# Editing a minibinder against glutaredoxin 3

The target is glutaredoxin 3 from Eubacterium.

Target sequence: MQNRKITLYTWPHCPFCISAKRLLKARGLQYEDYNILGKSAEKEDLIAKTGQTTVPYIFFDDELIGGYSELAALDDSGKLAEIFGK

Starting binder sequence: GSEESLEEIYDKLKEIYDEFKEIDKELEKGDSEEVEKKLEKAIEKYKKFNKLLGYEEDFDALIKGKSPKEIVEMLLEIMEAQLKALEEEIKKQ

The two are predicted to dock like this:
Amino acid sequence: MQNRKITLYTWPHCPFCISAKRLLKARGLQYEDYNILGKSAEKEDLIAKTGQTTVPYIFFDDELIGGYSELAALDDSGKLAEIFGK
Amino acid sequence: GSEESLEEIYDKLKEIYDEFKEIDKELEKGDSEEVEKKLEKAIEKYKKFNKLLGYEEDFDALIKGKSPKEIVEMLLEIMEAQLKALEEEIKKQ
Repeated sequence: MQNRKITLYTWPHCPFCISAKRLLKARGLQYEDYNILGKSAEKEDLIAKTGQTTVPYIFFDDELIGGYSELAALDDSGKLAEIFGK
Repeated sequence: GSEESLEEIYDKLKEIYDEFKEIDKELEKGDSEEVEKKLEKAIEKYKKFNKLLGYEEDFDALIKGKSPKEIVEMLLEIMEAQLKALEEEIKKQ
């Protein structure tokens, strides 16, 4: 029943990737996690598409939210709960 | 080049993790200025480690508003997840 798809492009050992996933799990939000470690062509495409050079890349549907800091700010403000009806 | 292997990254992180485990034990015996200084140095070491790996987000956002004990417990959990993820990636090689 989740109204938007959450997609992460991550490196598994990145602390901000881990923290983003912990936050989403704590809020009961489903997400797809794409491990792009060692996949430089995929990272180059993400950089070209978004301008962001760091993991995680967090998307709600096709919209880039950014990384952990942006997700955490949405959560802290209550906006994440509003977006997902939690 | 200067690229580190996943095994080298694991070993460096394990050292930092072990340092936080010792600080956790020291905090259980009582918070003190000496223990908090050890924690500040360990946090800077962990922060620099992650930054050298390219993890350049605002680290301070992770620890903002938390007590020393809360910080250590949270960072140990994160590092445990990092170590587990590295172990799994090493197995895939």

Every structure and binding outcome here is computed, and none has been measured.

## 1. L6M/L53F/E57Q

Binder Leu6 has no steady target contact, Leu53 grazes target Trp11 and His13, and Glu57 meets target Phe16, Gly67, Tyr68 and Ser69, near the like-charged Glu70. What does L6M/L53F/E57Q do?

Prediction: The candidate ranks about level and is not kept. Binder Gln57 hydrogen-bonds to target Thr54 and the Val55 and Tyr68 backbones but loses Ser69, while the other new residues only brush the target. Relief of charge repulsion may offset the lost contacts.

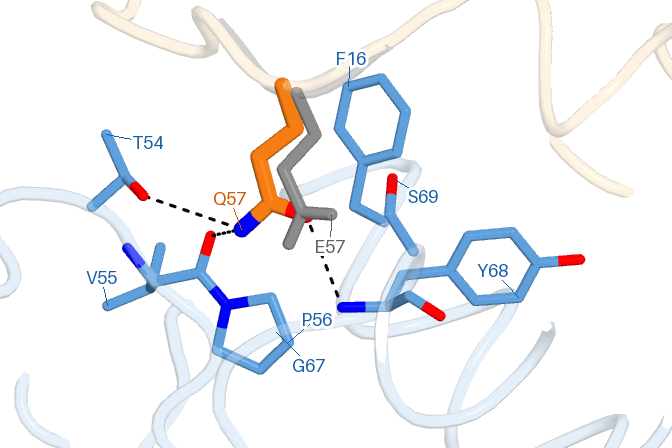
E57Q is shown near target Phe16, Thr54 and Tyr68, with the old side chain gray, the new one orange and target residues blue. Dashes in these pictures mark polar contacts in a single prediction; the text counts only contacts that most of the models share.

## 2. L62G

Binder Leu62, in helix 3, rests against target Phe16 and Tyr68. How does L62G fare?

Prediction: It ranks far lower, with no reliable bound arrangement. Glycine probably leaves both aromatic rings uncovered and loosens the helix.

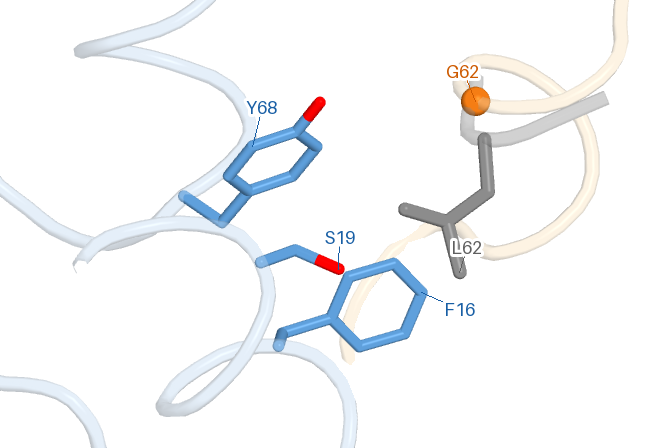
L62G is shown with target Phe16, Ser19 and Tyr68.

## 3. N50Y/E57Y/I78Q

Binder Asn50 and Ile78 touch target Pro15, while binder Glu57 hydrogen-bonds to target Tyr68 and Ser69. What follows from N50Y/E57Y/I78Q?

Prediction: These edits are predicted to weaken binding greatly, and the binder's placement becomes uncertain. Crowding by the tyrosines or loss of the nonpolar isoleucine could be responsible.

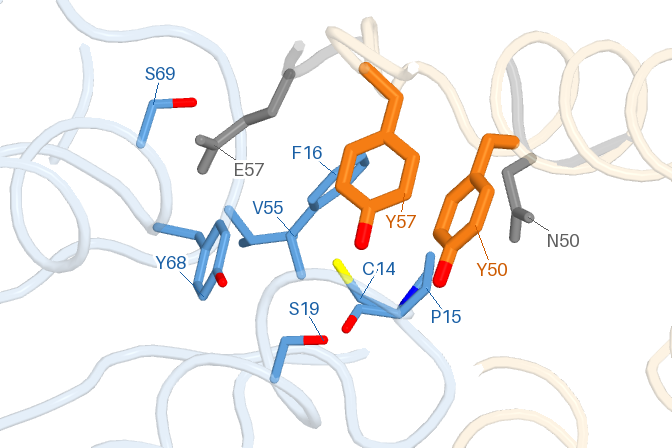
E57Y and N50Y are overlaid on the working design's pose, beside target Pro15, Phe16 and Tyr68.

## 4. Y55R

Binder Tyr55, in a loop, nestles among target Trp11, His13, Cys14, Pro15, Phe16 and Val55, hydrogen-bonding to His13. Where does Y55R rank?

Prediction: It ranks lower, without a dependable model of the complex. A flexible, charged arginine likely suits this largely nonpolar patch less well than a ring does.

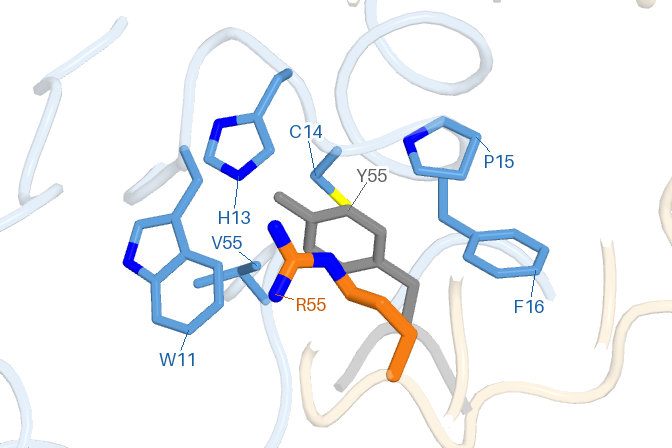
Y55R is shown among target Trp11, His13, Pro15 and Phe16.

## 5. Q82H

Binder Gln82, in helix 4, hydrogen-bonds to the backbone of target His13 and touches His13, Pro15 and Ile18. What happens with Q82H?

Prediction: The candidate ranks far lower, and no clear binding mode emerges. Histidine can form hydrogen bonds, but its rigid ring may not reproduce glutamine's reach and angle.

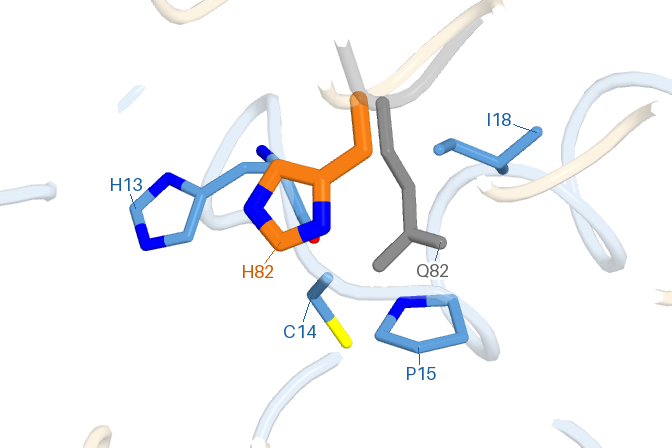
Q82H is shown beside target His13, Pro15 and Ile18.

## 6. I78F

Binder Ile78, also in helix 4, leans on target Pro15. How does I78F compare with the working design?

Prediction: The edit is predicted to weaken binding sharply, leaving the contacts uncertain. Both side chains are nonpolar, so the ring's size or shape is the likely problem.

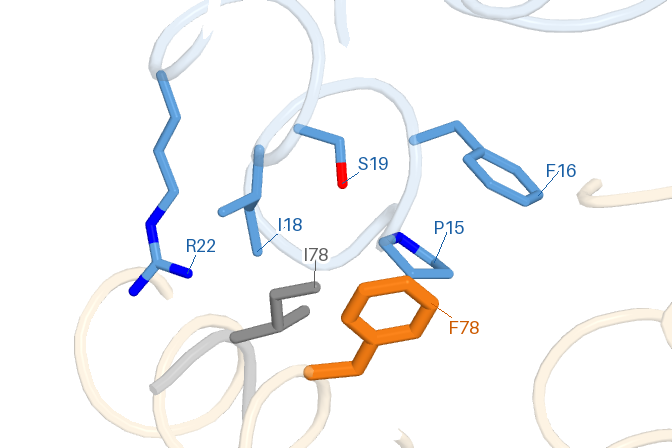
I78F is shown near target Pro15, Ile18 and Arg22.

## 7. E77S

Binder Glu77, in helix 4, forms a salt bridge with target Arg22. What does E77S do?

Prediction: The ranking is essentially unchanged, and the starting sequence remains the working design. Binder Ser77 hydrogen-bonds to target Arg22, which may compensate for the missing charge pair.

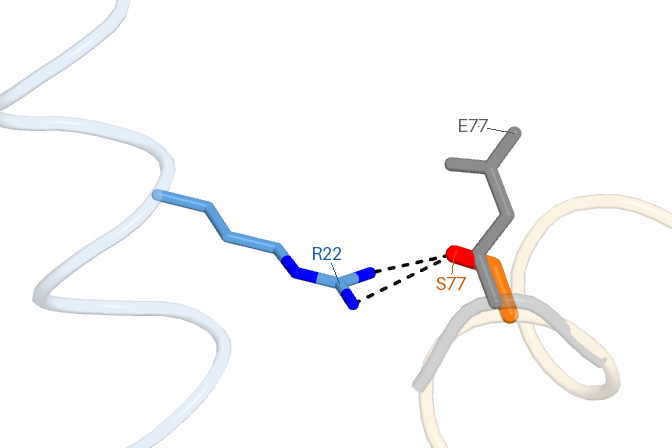
E77S is shown with target Arg22.

## 8. Y55F

Binder Tyr55 sets its ring in the patch around target Trp11 and Phe16 and hydrogen-bonds to target His13. How does Y55F fare?

Prediction: It ranks higher and becomes the working design. Binder Phe55 touches the same target residues without the hydrogen bond. The ring seems to be what matters, and burying the hydroxyl may have cost more than its bond returned.

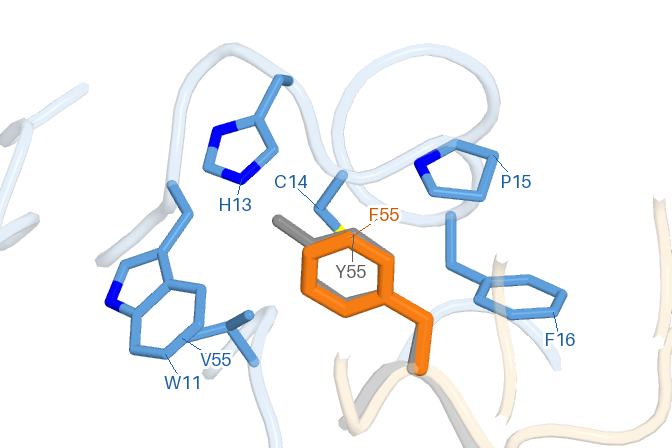
Y55F is shown among target Trp11, His13, Phe16 and Val55.

## 9. E89M

Binder Glu89, late in helix 4, touches target Pro12 and Leu37 and hydrogen-bonds to target Asn35. What follows from E89M?

Prediction: This edit is predicted to strengthen binding greatly and joins Y55F in the working design. Binder Met89 lies against target His13 and Leu37, while binder Gln82 stops packing against that histidine. A flexible, nonpolar chain probably suits the leucine better than a charge does.

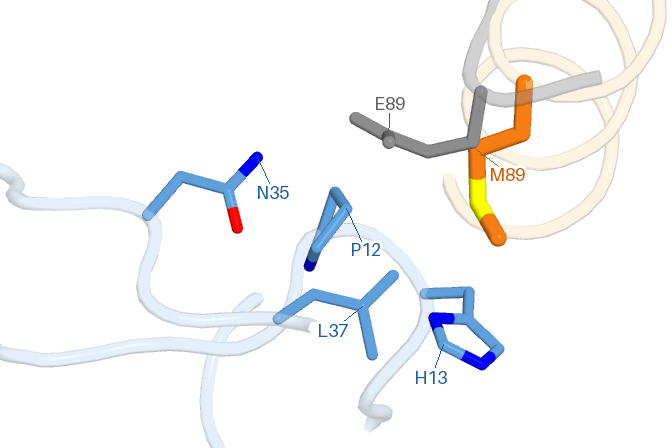
E89M is shown with target Pro12, His13, Asn35 and Leu37.

## 10. Y46A/F55I/E77D

On the binder, Tyr46 grazes target Pro15, Phe55 covers the patch around target Trp11 and Phe16, and Glu77 pairs with target Arg22. Where does Y46A/F55I/E77D rank?

Prediction: It ranks far lower and cannot be placed with confidence. Losing the ring at binder position 55 is a plausible cause, though the other edits may contribute.

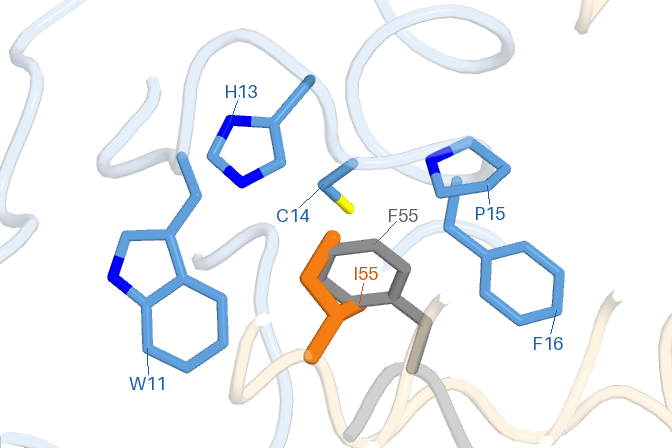
F55I is shown beside target Trp11, His13 and Phe16.

## 11. D58E/Q82R/L86I

Binder Asp58, in the loop, skims target Phe16 and Ser69. Binder Gln82 bonds to the backbone of target His13, a residue that binder Leu86 also touches. What does D58E/Q82R/L86I do?

Prediction: The combination is predicted to weaken binding greatly. Binder Glu58 gains hydrogen bonds to target Tyr68 and Ser69, and binder Arg82 and Ile86 preserve their predecessors' contacts. However, binder Asn50 loses target Pro15, and binder Glu57 loses its packing with target Phe16 and Gly67. These losses, and another negative charge near target Glu70, may outweigh the new bonds.

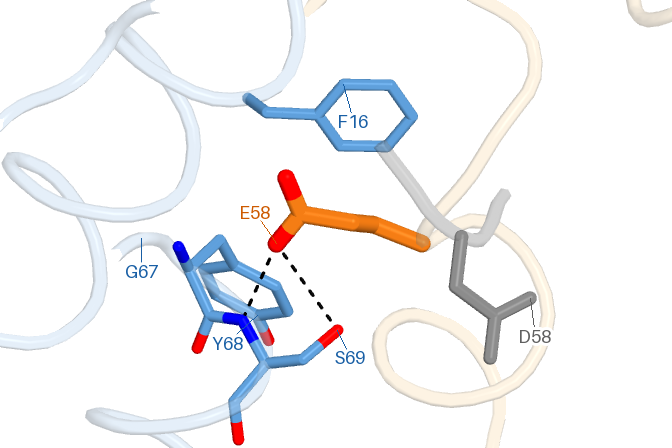
D58E is shown near target Phe16, Tyr68 and Ser69.

## 12. E56M/E57D/Q82H

Binder Glu56 brushes target Phe16, binder Glu57 lies against target Phe16, Gly67 and Tyr68, and binder Gln82 bonds to the target's His13 backbone. How does E56M/E57D/Q82H compare?

Prediction: It ranks far lower. Binder Met56 makes only glancing contact, the shorter Asp57 no longer packs against target Gly67 or Tyr68, and binder His82 touches target His13 without the backbone bond. Since Q82H alone also ranks far lower, it may account for much of the drop.

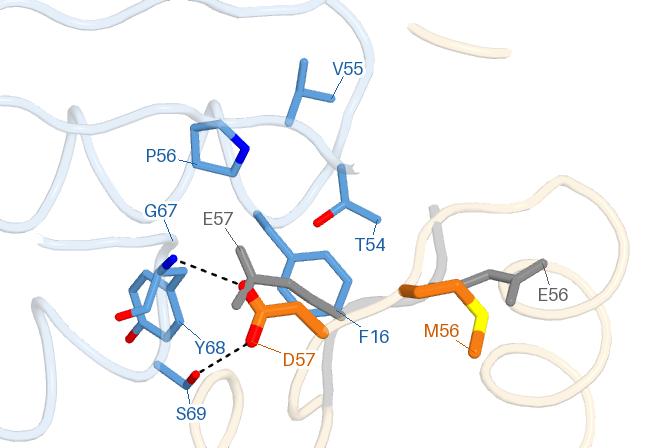
E57D and E56M are shown with target Phe16, Thr54, Tyr68 and Ser69.

## 13. A61Y

Binder Ala61, in helix 3, sits against target Tyr68 and Ser69. What happens with A61Y?

Prediction: The ranking holds about steady, and the edit is not kept. Binder Tyr61 reaches target Ala72 and hydrogen-bonds to target Asp76, apparently trading old contacts for new ones of similar worth.

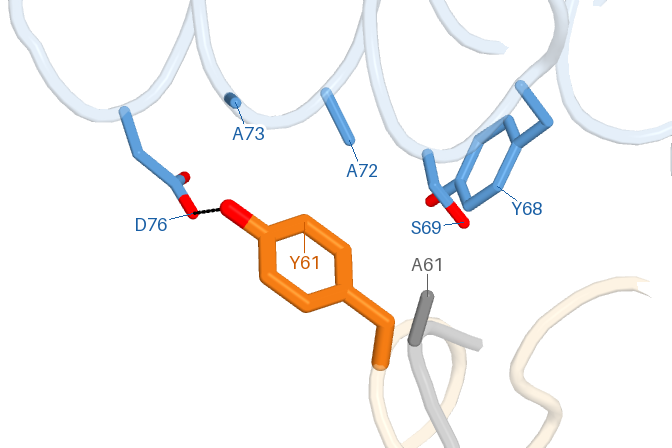
A61Y is shown near target Tyr68, Ala72 and Asp76.

## 14. Y46D/I78F/L86Y

On the binder, Tyr46 skims target Pro15, Ile78 meets target Pro15 and Ile18, and Leu86 rests on target His13. How does Y46D/I78F/L86Y fare?

Prediction: The candidate ranks far lower, with no trustworthy complex. I78F alone gives a large drop in an earlier design, so little can be concluded about its companions.

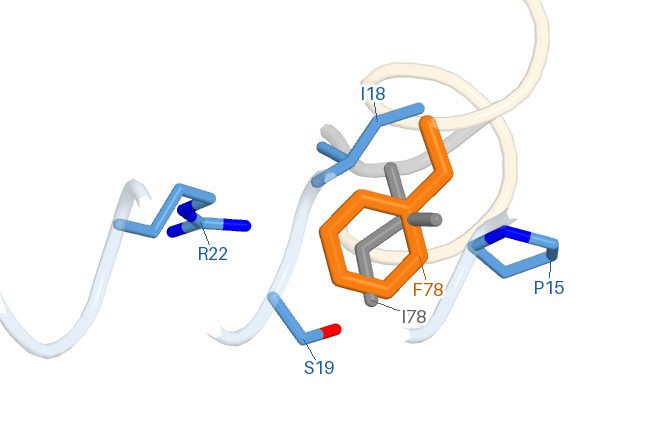
I78F is shown beside target Pro15, Ile18, Ser19 and Arg22.

## 15. A61Y/L62I/A81I

On the binder, Ala61 touches target Tyr68 and Ser69, Leu62 meets target Phe16 and Tyr68, and Ala81 faces target Ile18. What follows from A61Y/L62I/A81I?

Prediction: Together they are predicted to strengthen binding, and all enter the working design. Binder Tyr61 spans target Tyr68, Ser69, Ala72 and Ala73, binder Ile62 adds target Ser19, and binder Ile81 stays on target Ile18. Elsewhere, binder Lys64 gains a salt bridge with target Asp76, and binder Gln82 shifts its packing from target Pro15 and Ile18 to His13. A fuller fit against the target's helices may explain the gain. A61Y alone is neutral, so at least one isoleucine probably contributes.

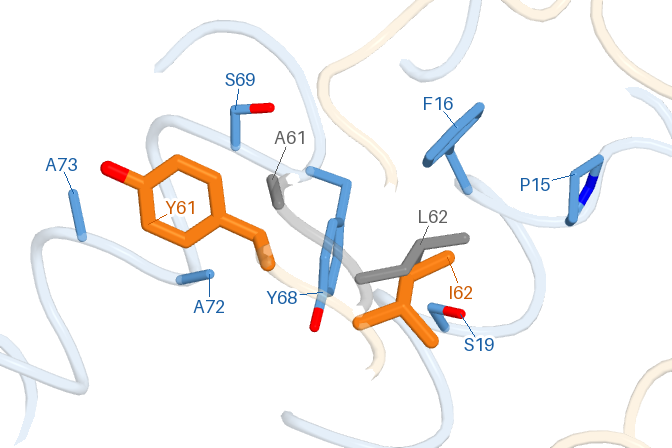
A61Y and L62I are shown with target Phe16, Ser19, Tyr68 and Ala72.

## 16. L53Q/F55M/D58E

On the binder, Leu53 grazes target His13, Phe55 contacts target Trp11 and His13 through Phe16, and Asp58 brushes target Phe16 and Ser69. Where does L53Q/F55M/D58E rank?

Prediction: It ranks lower. Binder Met55 keeps most of the patch but loses target Phe16, while binder Gln53 and Glu58 remain peripheral. The missing contact between rings is a likely cause, though it is not tested alone.

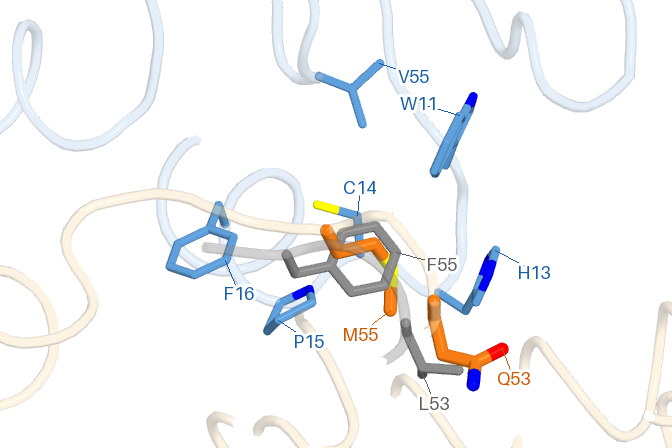
F55M and L53Q are shown near target Trp11, His13 and Phe16.

## 17. F55A/F59Y/Q82N

Binder Phe55 and Phe59 both touch target Phe16, and binder Gln82 bonds to the target's His13 backbone. What does F55A/F59Y/Q82N do?

Prediction: These edits are predicted to weaken binding greatly, and no reliable placement is found. Alanine removes a ring, tyrosine adds a hydroxyl and asparagine shortens the amide's reach, any of which could contribute.

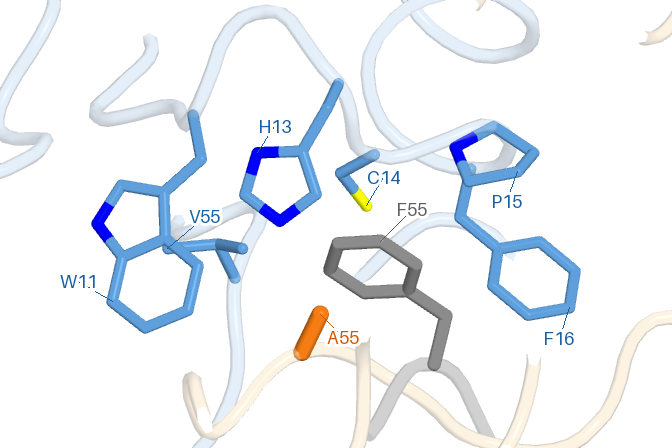
F55A is shown among target Trp11, His13, Pro15 and Phe16.

## What this target wants from a binder

The best design is candidate 15, which carries Y55F/A61Y/L62I/A81I/E89M. It ranks far higher than the start and has a confidently predicted interface.

Final binder sequence: GSEESLEEIYDKLKEIYDEFKEIDKELEKGDSEEVEKKLEKAIEKYKKFNKLLGFEEDFDYIIKGKSPKEIVEMLLEIMEIQLKALEEMIKKQ

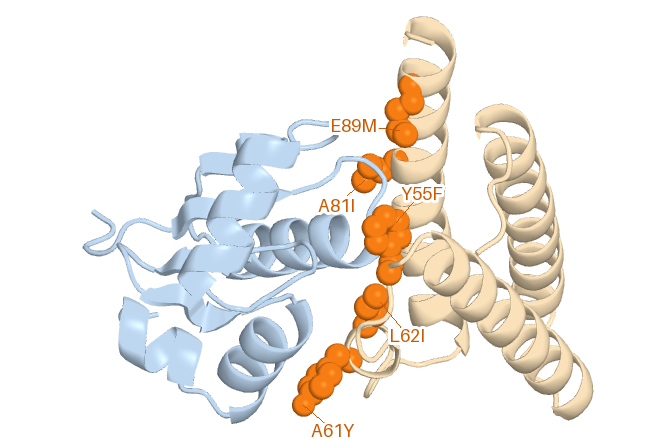
The final complex is shown with the target pale blue, the binder pale orange and side chains that differ from the start as orange spheres.

The predictions favor well-fitted nonpolar cover over target Trp11, His13, Pro15, Phe16 and Ile18. On the binder, that means phenylalanine at 55, isoleucine at 78 and an aliphatic side chain at 62, with methionine at 89 extending the cover to target Leu37. Binder Tyr61, Ile62 and Ile81 are favored as a set.

Among polar contacts, the predictions favor keeping binder Gln82 on the target's His13 backbone. Binder Glu57 supplies hydrogen bonds to target Tyr68 and Ser69, although a candidate with glutamine there ranks about level, as does one with serine at binder position 77.

The single edits argue against arginine at binder position 55, glycine at 62, phenylalanine at 78 and histidine at 82. Less firmly, the combined edits argue against other nonaromatic residues at 55 and against added negative charge near target Glu70.